Student: The target is a toxin from Hyphomicrobiales, possibly a single domain of it, with this sequence: MSFRLTPAADDDVLAIYAHSKSTFGVRQAERYYQELVACFSVLADQPRMARQRLEFDPPFRAHFHASHVIAYIEAGQDILILRVFHAHQDWPNLM

The binder is a nanobody, and it starts as: EVQLVESGGGVVQPGGSLRLSCVASRIDVGLSVMAWYRQTPGNQRDWLATIYHYDILRYADSVKGRFTVSRDNAKNTVYLQMNSLRPEDTALYYCRDFLKNYWGQGTLVTVSS

Here is the predicted structure of the unmutated complex.
Amino acid sequence: MSFRLTPAADDDVLAIYAHSKSTFGVRQAERYYQELVACFSVLADQPRMARQRLEFDPPFRAHFHASHVIAYIEAGQDILILRVFHAHQDWPNLM
Amino acid sequence: EVQLVESGGGVVQPGGSLRLSCVASRIDVGLSVMAWYRQTPGNQRDWLATIYHYDILRYADSVKGRFTVSRDNAKNTVYLQMNSLRPEDTALYYCRDFLKNYWGQGTLVTVSS
Repeated sequence: MSFRLTPAADDDVLAIYAHSKSTFGVRQAERYYQELVACFSVLADQPRMARQRLEFDPPFRAHFHASHVIAYIEAGQDILILRVFHAHQDWPNLM
Repeated sequence: EVQLVESGGGVVQPGGSLRLSCVASRIDVGLSVMAWYRQTPGNQRDWLATIYHYDILRYADSVKGRFTVSRDNAKNTVYLQMNSLRPEDTALYYCRDFLKNYWGQGTLVTVSS
């Protein structure tokens, strides 16, 4: 079981890394990046741990990790990470 | 600015077929999550179909087996092939970039004898 990111999700992760690096330094940015990737792997192993958000059409799952929201769907035996939003932005209205 | 332009709507008899097109500019449909919706007067838009990356496809139960979403990255175009059309398929059909929330203007499909 594995995960893949959309190009939009890749851009989100890069922006998170760049912000963390400029604010807290490269070591913290690398540590948080590793935490995010580990979180994606956990979601790939247990894709139904976050509930389906039926208020969206089409629906997706949203998992909160630290200050971020990981939006994803099940895709066969894998998951597809759609976006990674900051928890403080109005992410439900961004989709 | 991003534009999505639907076309291919028209009048067709029950049992007929139409192919809708959604041509995009300023976004790459191959790098986006593209979806089709429809709307009748006085009602909310209904989701119909989505094409994700890696050709992952999802359909609403109401159209599964009759409608097919596809894309042609060289033409930057998403298609909705509609078969076995019914009068209740009469609606304004929209395409959408789901991840960026851009909408087209819609194309009208009328199914009547």

How does it sit on the target?

Tutor: All the structures and outcomes here are computed, and none is measured. Numbering runs sequentially along each chain, without an antibody scheme.

The binder's CDR2 lies across the target's strands: Y52 against target I73, L80 and L82, Y54 against R4 and L80, and I56 against A75, while R58 hydrogen-bonds to the backbone of target E74. Binder H53 meets target T6 and P7, and L31 in CDR1 also meets P7.

In CDR3, F98 rests on target loop residues P58, F60 and M95. Binder L99 contacts target T6, L82 and R83, with a backbone hydrogen bond to R83. From the framework, W47 covers target D57 and P58, and Y37 hydrogen-bonds to the D57 backbone.

Student: Each step makes substitutions in the running best, initially this design. What does L31D do?

Tutor: Predicted binding is essentially unchanged. Aspartate lies against target P7 as leucine does, and binder L99 picks up target M95. Position 31 apparently does not need a hydrophobic side chain. The starting design remains the running best.

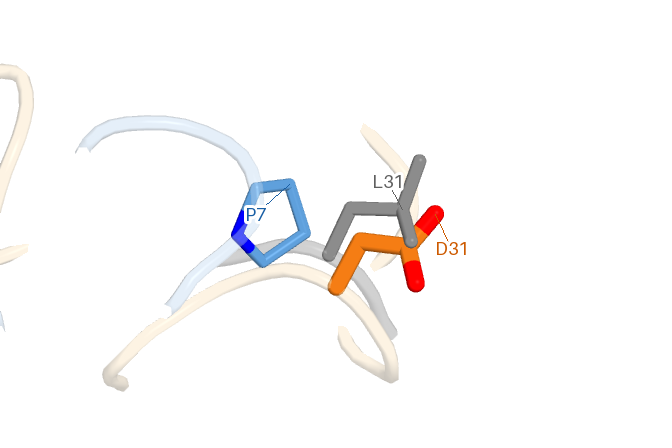
L31D beside target P7, with the old side chain in gray, the new one in orange and the target in blue. The close-ups each come from a single predicted structure, whose polar contacts are dashed; some don't hold up in repeat predictions, and the text doesn't count them.

Student: What about H53P in CDR2?

Tutor: Predicted affinity increases, and this becomes the running best. Histidine contacts target T6 and P7, whereas proline here keeps only T6. Elsewhere, binder T50 gains contact with target P58, and binder R96 forms a hydrogen bond to the backbone of target D57. Proline restricts the backbone, so it may hold CDR2 in a shape that suits the surface.

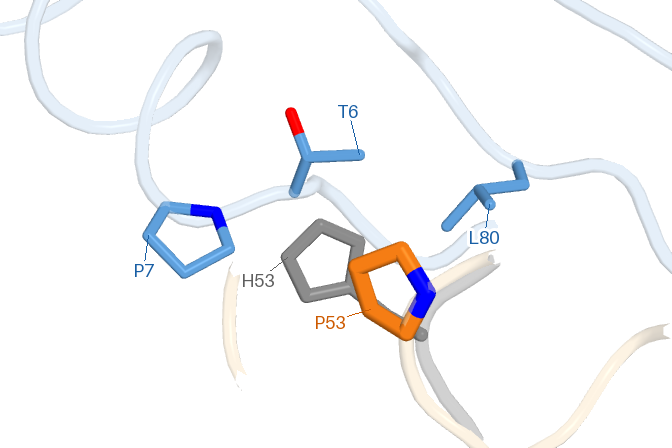
H53P with target T6, P7 and L80.

Student: And R96F in CDR3?

Tutor: Predicted binding is greatly reduced, so R96 stays. The arginine donates a hydrogen bond to the backbone of target D57, which a phenylalanine side chain cannot do, and the variant has no reliably modelled position on the target. Losing a positive charge near that aspartate could matter, as could fitting in a rigid ring.

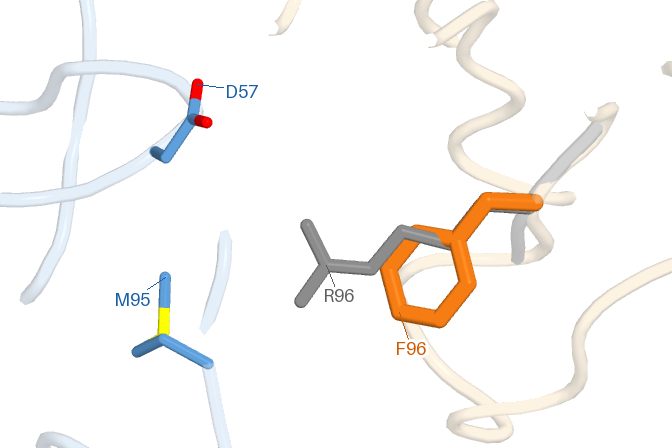
R96F with target D57 and M95.

Student: How does V33I/F98N fare?

Tutor: It ranks lower and is dropped. The longer isoleucine turns a glancing contact with target L82 into real packing, and binder L99 gains target A8. But where F98 rests on target D57, P58, F60 and M95, asparagine only grazes D57, P58 and L94. The hydrogen bond from binder R96 also goes. Removing the ring from a largely hydrophobic patch is the likely cost, though neither substitution appears alone.

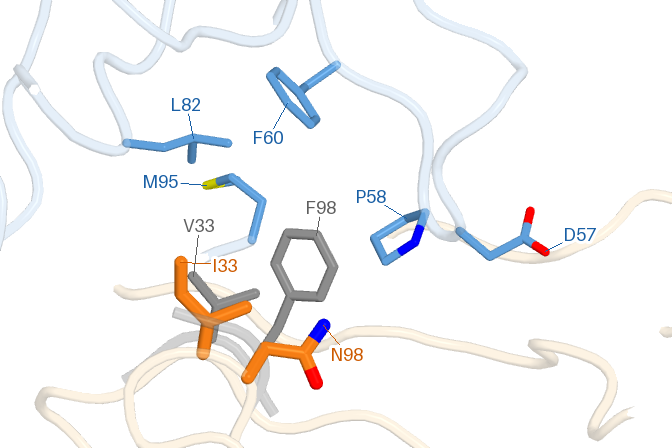
V33I/F98N with target D57, P58, F60, L82 and M95.

Student: What happens with D28T in CDR1?

Tutor: It is predicted to be neutral. Neither aspartate nor threonine makes lasting contact with the target, which probably explains why removing the charge matters so little. The running best keeps D28.

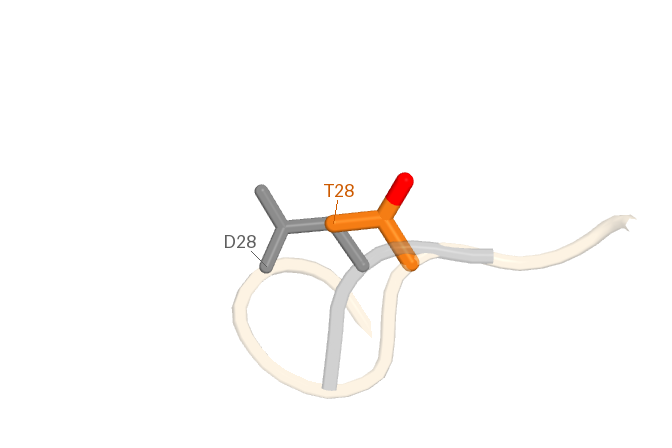
D28T, with no target residue near enough to draw.

Student: What about L31D/R58Q?

Tutor: Predicted binding is improved, and both substitutions join H53P in the running best. Binder position 31 still lies against target P7. At binder position 58, arginine's hydrogen bond to the target E74 backbone gives way to a faint glutamine contact with target P58. Binder T50 loosens from target P58, and binder R96 loses its bond to target D57.

Student: Which substitution is responsible?

Tutor: L31D is neutral in the starting design, which points toward R58Q, but that comparison lacks P53, so the credit is uncertain. The contacts, mostly losses, do not explain the gain.

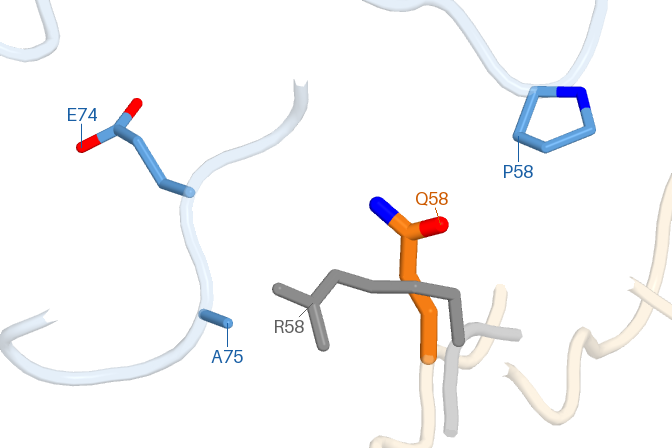
R58Q with target P58, E74 and A75.

Student: What does N101L do in CDR3?

Tutor: Predicted affinity decreases, so N101 is retained. Asparagine sits against target M95. Leucine keeps that contact and adds target L94, while binder L99 also settles against M95. Extra hydrophobic contact would normally look helpful, so the reason for the drop is not evident from the interface.

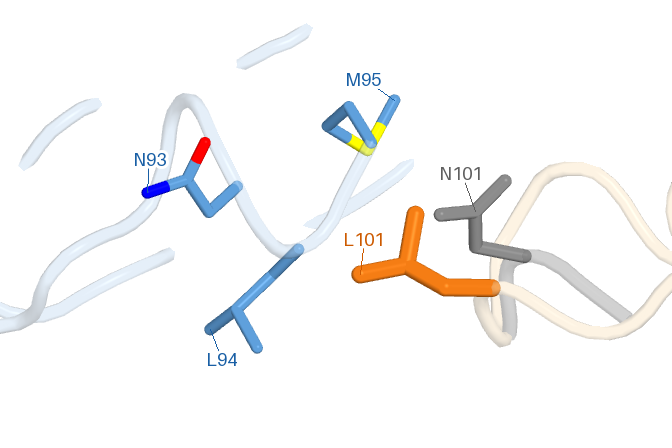
N101L with target N93, L94 and M95.

Student: And D31M/Y52L?

Tutor: The pair is predicted to be strongly deleterious and is discarded. Beforehand, D31 touches target P7 and Y52 covers target I73, L80 and L82. Afterwards, no dependable binding arrangement emerges. Since position 31 accepts both leucine and aspartate, I suspect the loss of the broad tyrosine ring, although the pair cannot establish that.

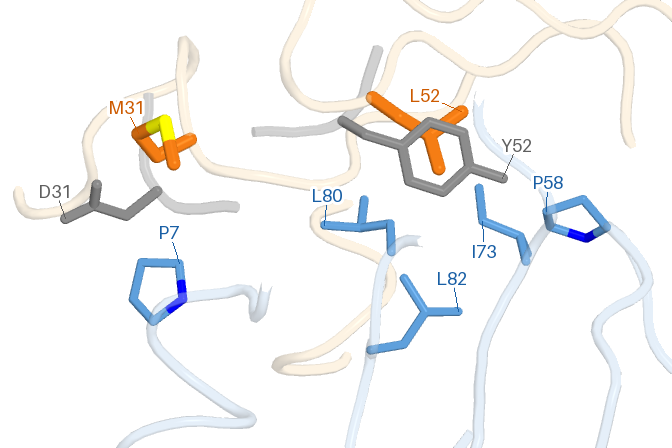
D31M/Y52L with target P7, P58, I73, L80 and L82.

Student: How about L99V?

Tutor: It ranks lower, and L99 stays. In the running best, leucine only brushes target T6, A8, L82, R83, L94 and M95. Valine packs against R83 and M95 and makes a backbone hydrogen bond to R83. Leucine's longer reach may suit this spread-out site, but the contacts give no clear explanation.

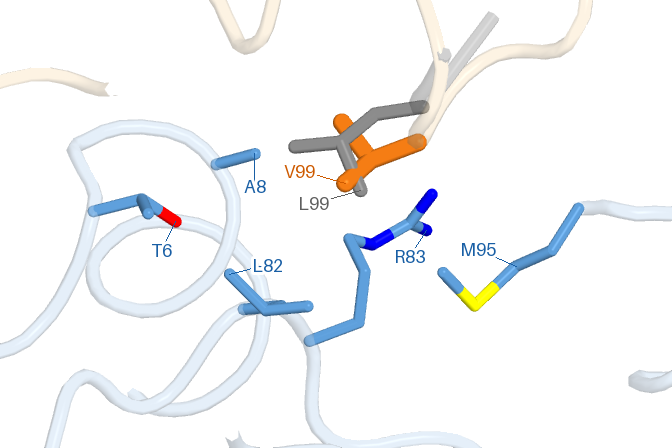
L99V with target T6, A8, L82, R83 and M95.

Student: What comes of Q58Y?

Tutor: Predicted affinity is lower, so the binder keeps Q58. Glutamine scarcely reaches target P58, while tyrosine hydrogen-bonds to the backbone of target E74, as the original arginine does. That bond thus appears with two side chains whose designs rank below the glutamine version. Perhaps accommodating a large residue here costs more than the bond returns.

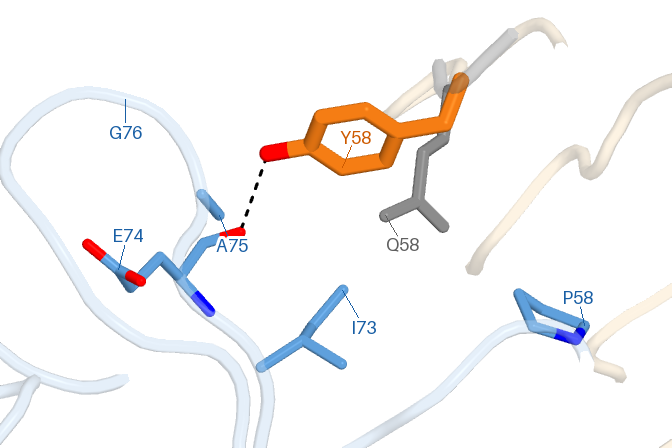
Q58Y with target P58, I73, E74, A75 and G76.

Student: And T50S/I56A in CDR2?

Tutor: Predicted binding is reduced, and neither is kept. Serine, like threonine, only skims target P58. Isoleucine lies on target A75 and L80, whereas alanine hardly reaches A75. Binder R96 regains its bond to target D57, F98 adds contact with D57, and L99 with target M95. The lost hydrophobic cover at position 56 seems the likelier cause, but it is not isolated.

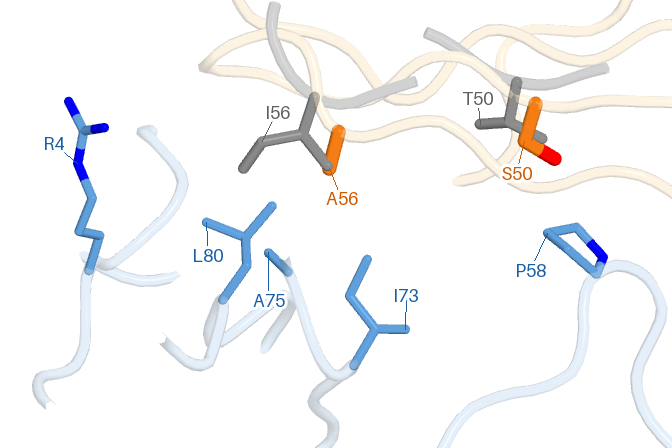
T50S/I56A with target R4, P58, I73, A75 and L80.

Student: What does Y52R do?

Tutor: Predicted affinity decreases sharply, and Y52 stays. Tyrosine spans target I73, L80 and L82, but with arginine the complex cannot be modelled with confidence. Those nonpolar strand residues offer nothing to compensate a buried charge, and a flexible chain is probably a poor replacement for a flat ring.

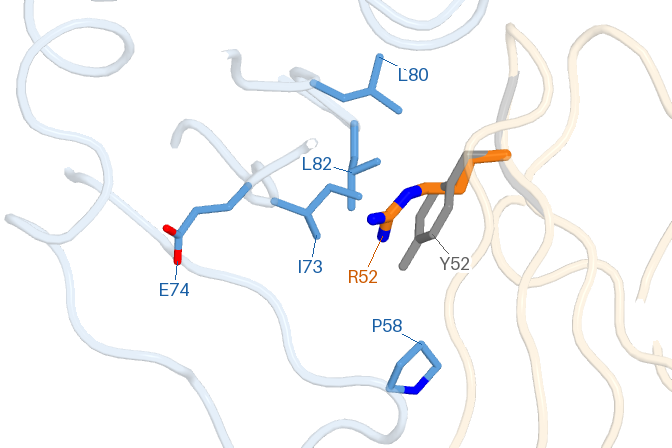
Y52R laid onto the earlier design's pose, with target P58, I73, E74, L80 and L82.

Student: What about Y52I/Q58M?

Tutor: It ranks far lower and is set aside. The tyrosine on target I73, L80 and L82 and the glutamine near target P58 are both replaced, and the binder's placement becomes uncertain. Methionine may contribute, but the resemblance to the variant containing Y52L suggests that hydrophobicity alone is not enough at position 52.

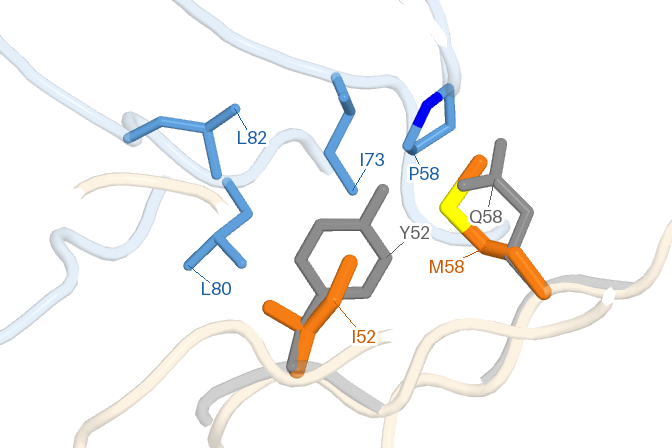
Y52I/Q58M laid onto the earlier design's pose, with target P58, I73, L80 and L82.

Student: How does I56V/F98A fare?

Tutor: Predicted affinity is much lower, leaving the running best as it is. Valine keeps target A75 but loses L80. Alanine has only traces of contact with target P58 and M95, where phenylalanine covers both along with F60. Binder T50 closes on target P58 and binder R96 bonds to target D57 again. Both substitutions remove hydrophobic surface, and either could contribute to the drop.

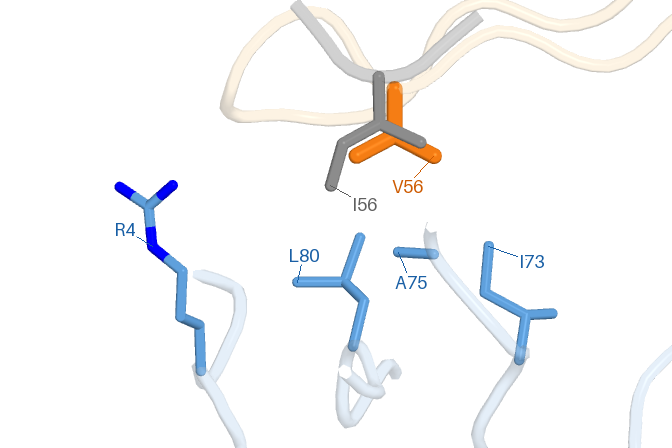
I56V with target R4, I73, A75 and L80.

Student: And Y52F?

Tutor: It is predicted to be deleterious, though less severely than the other variants at this position, and tyrosine is retained. Phenylalanine lies on the same target residues, I73, L80 and L82, which suggests that an aromatic ring preserves the binding arrangement. The hydroxyl seems to add something, but no modelled hydrogen bond to the target accounts for it.

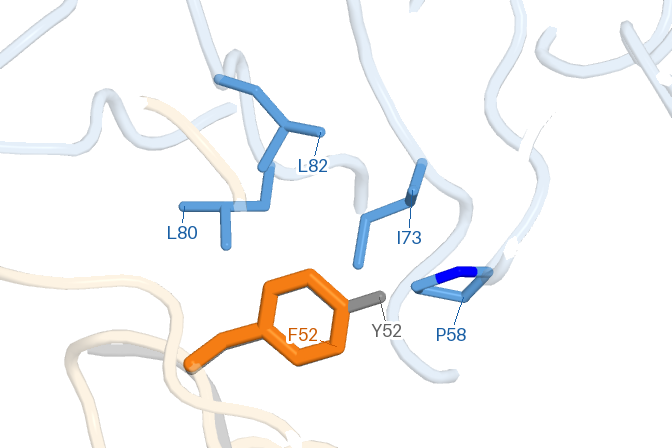
Y52F with target P58, I73, L80 and L82.

Student: What happens with R96T/L99V?

Tutor: Predicted binding is sharply reduced, so neither carries forward. Arginine lightly touches target D57 and M95, while threonine has no stable contact. Valine exchanges leucine's scattered contacts for packing on target R83, and binder F98 gains target D57. L99V alone costs less, so R96T appears to add to the loss. Taken with R96F, this suggests the arginine's length or charge matters even when its hydrogen bond is absent.

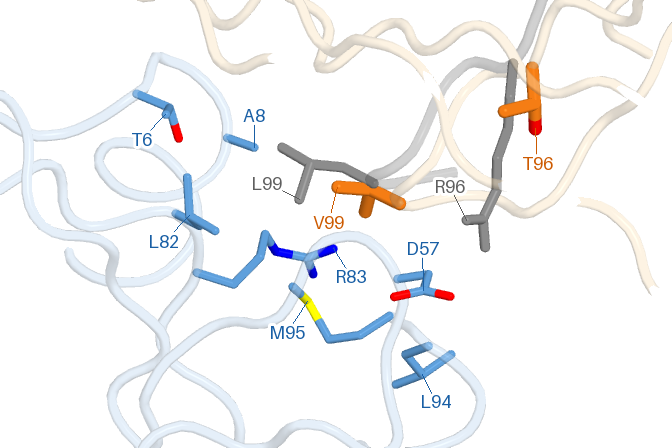
R96T/L99V with target T6, A8, D57, L82, R83, L94 and M95.

Student: How about F98Y/N101W?

Tutor: Predicted affinity decreases, and the pair is not adopted. Tyrosine keeps target P58 and M95 and adds a hydrogen bond to the P58 backbone, but loses F60. Tryptophan gives up asparagine's contact with target M95 and finds no other, although binder L99 gains M95. Either loss might outweigh the new bond.

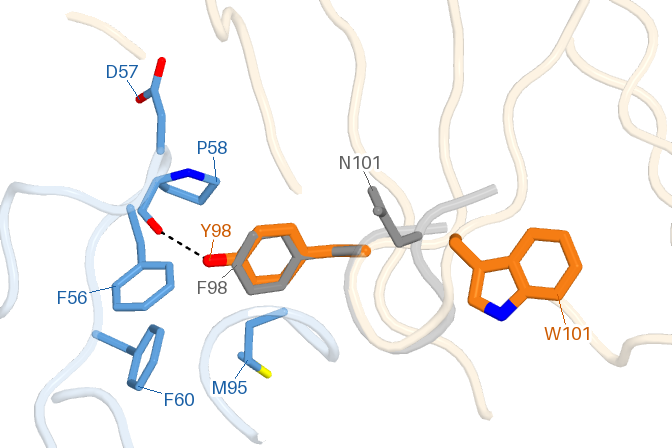
F98Y/N101W with target F56, D57, P58, F60 and M95.

Student: And P53Y?

Tutor: It ranks much lower, so P53 stays. In the running best, proline nestles against target T6 and P7, while the tyrosine variant yields no trustworthy complex. The large ring may crowd that spot, and the loop also loses proline's restraint. Histidine, intermediate in size, does fit there in the starting design.

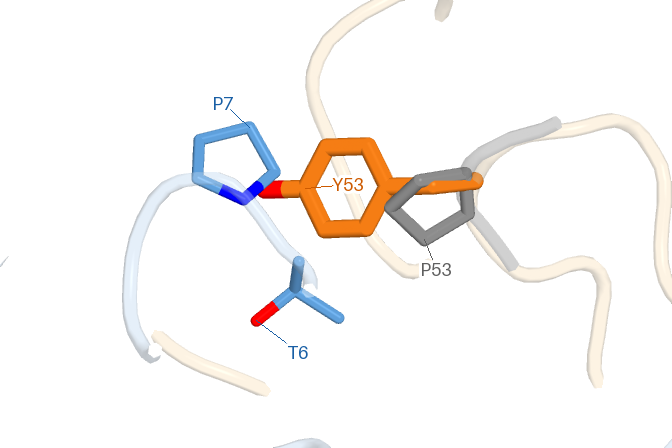
P53Y with target T6 and P7.

Student: Which design is best overall?

Tutor: The one carrying L31D/H53P/R58Q. Its predicted affinity is much higher than that of the starting design, and its interface is modelled with confidence. Its sequence is: EVQLVESGGGVVQPGGSLRLSCVASRIDVGDSVMAWYRQTPGNQRDWLATIYPYDILQYADSVKGRFTVSRDNAKNTVYLQMNSLRPEDTALYYCRDFLKNYWGQGTLVTVSS

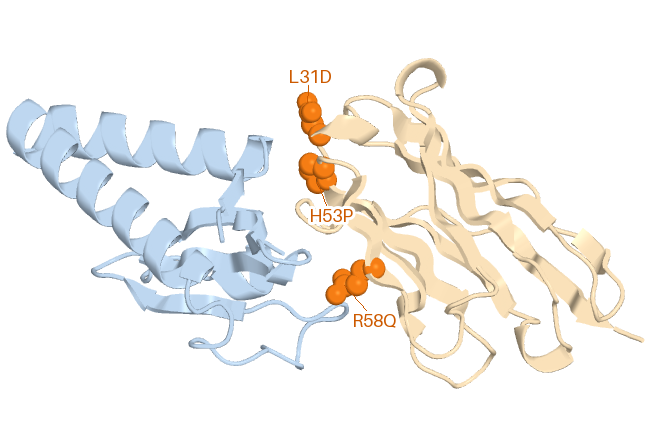
The whole final complex, with the target in pale blue, the binder in pale orange and the side chains that differ from the start as orange spheres.

Student: So what does this target want from a binder?

Tutor: The predictions favor covering two hydrophobic patches. On the strands, target I73, L80 and L82 call for an aromatic ring at binder position 52, preferably tyrosine, probably helped by isoleucine at 56 over target A75 and L80. On the loops, target P58, F60 and M95 appear to suit phenylalanine at binder position 98, though every replacement there comes with another substitution.

Around these, the predictions favor a compact proline at 53 against target T6 and P7, glutamine at 58, arginine at 96, leucine at 99 and asparagine at 101. Binder Y37 and W47 engage the target's D57 and P58 loop, and binder Y54 contacts target R4, L80 and the L5 backbone, but those three positions are never varied. Binder positions 28 and 31 look more tolerant.

Avoid charged or aliphatic replacements for Y52, a bulky ring at 53, removing R96, and shrinking the side chains at 56 and 98. An added hydrogen bond or hydrophobic contact is not enough by itself to raise predicted affinity, as Q58Y and N101L show.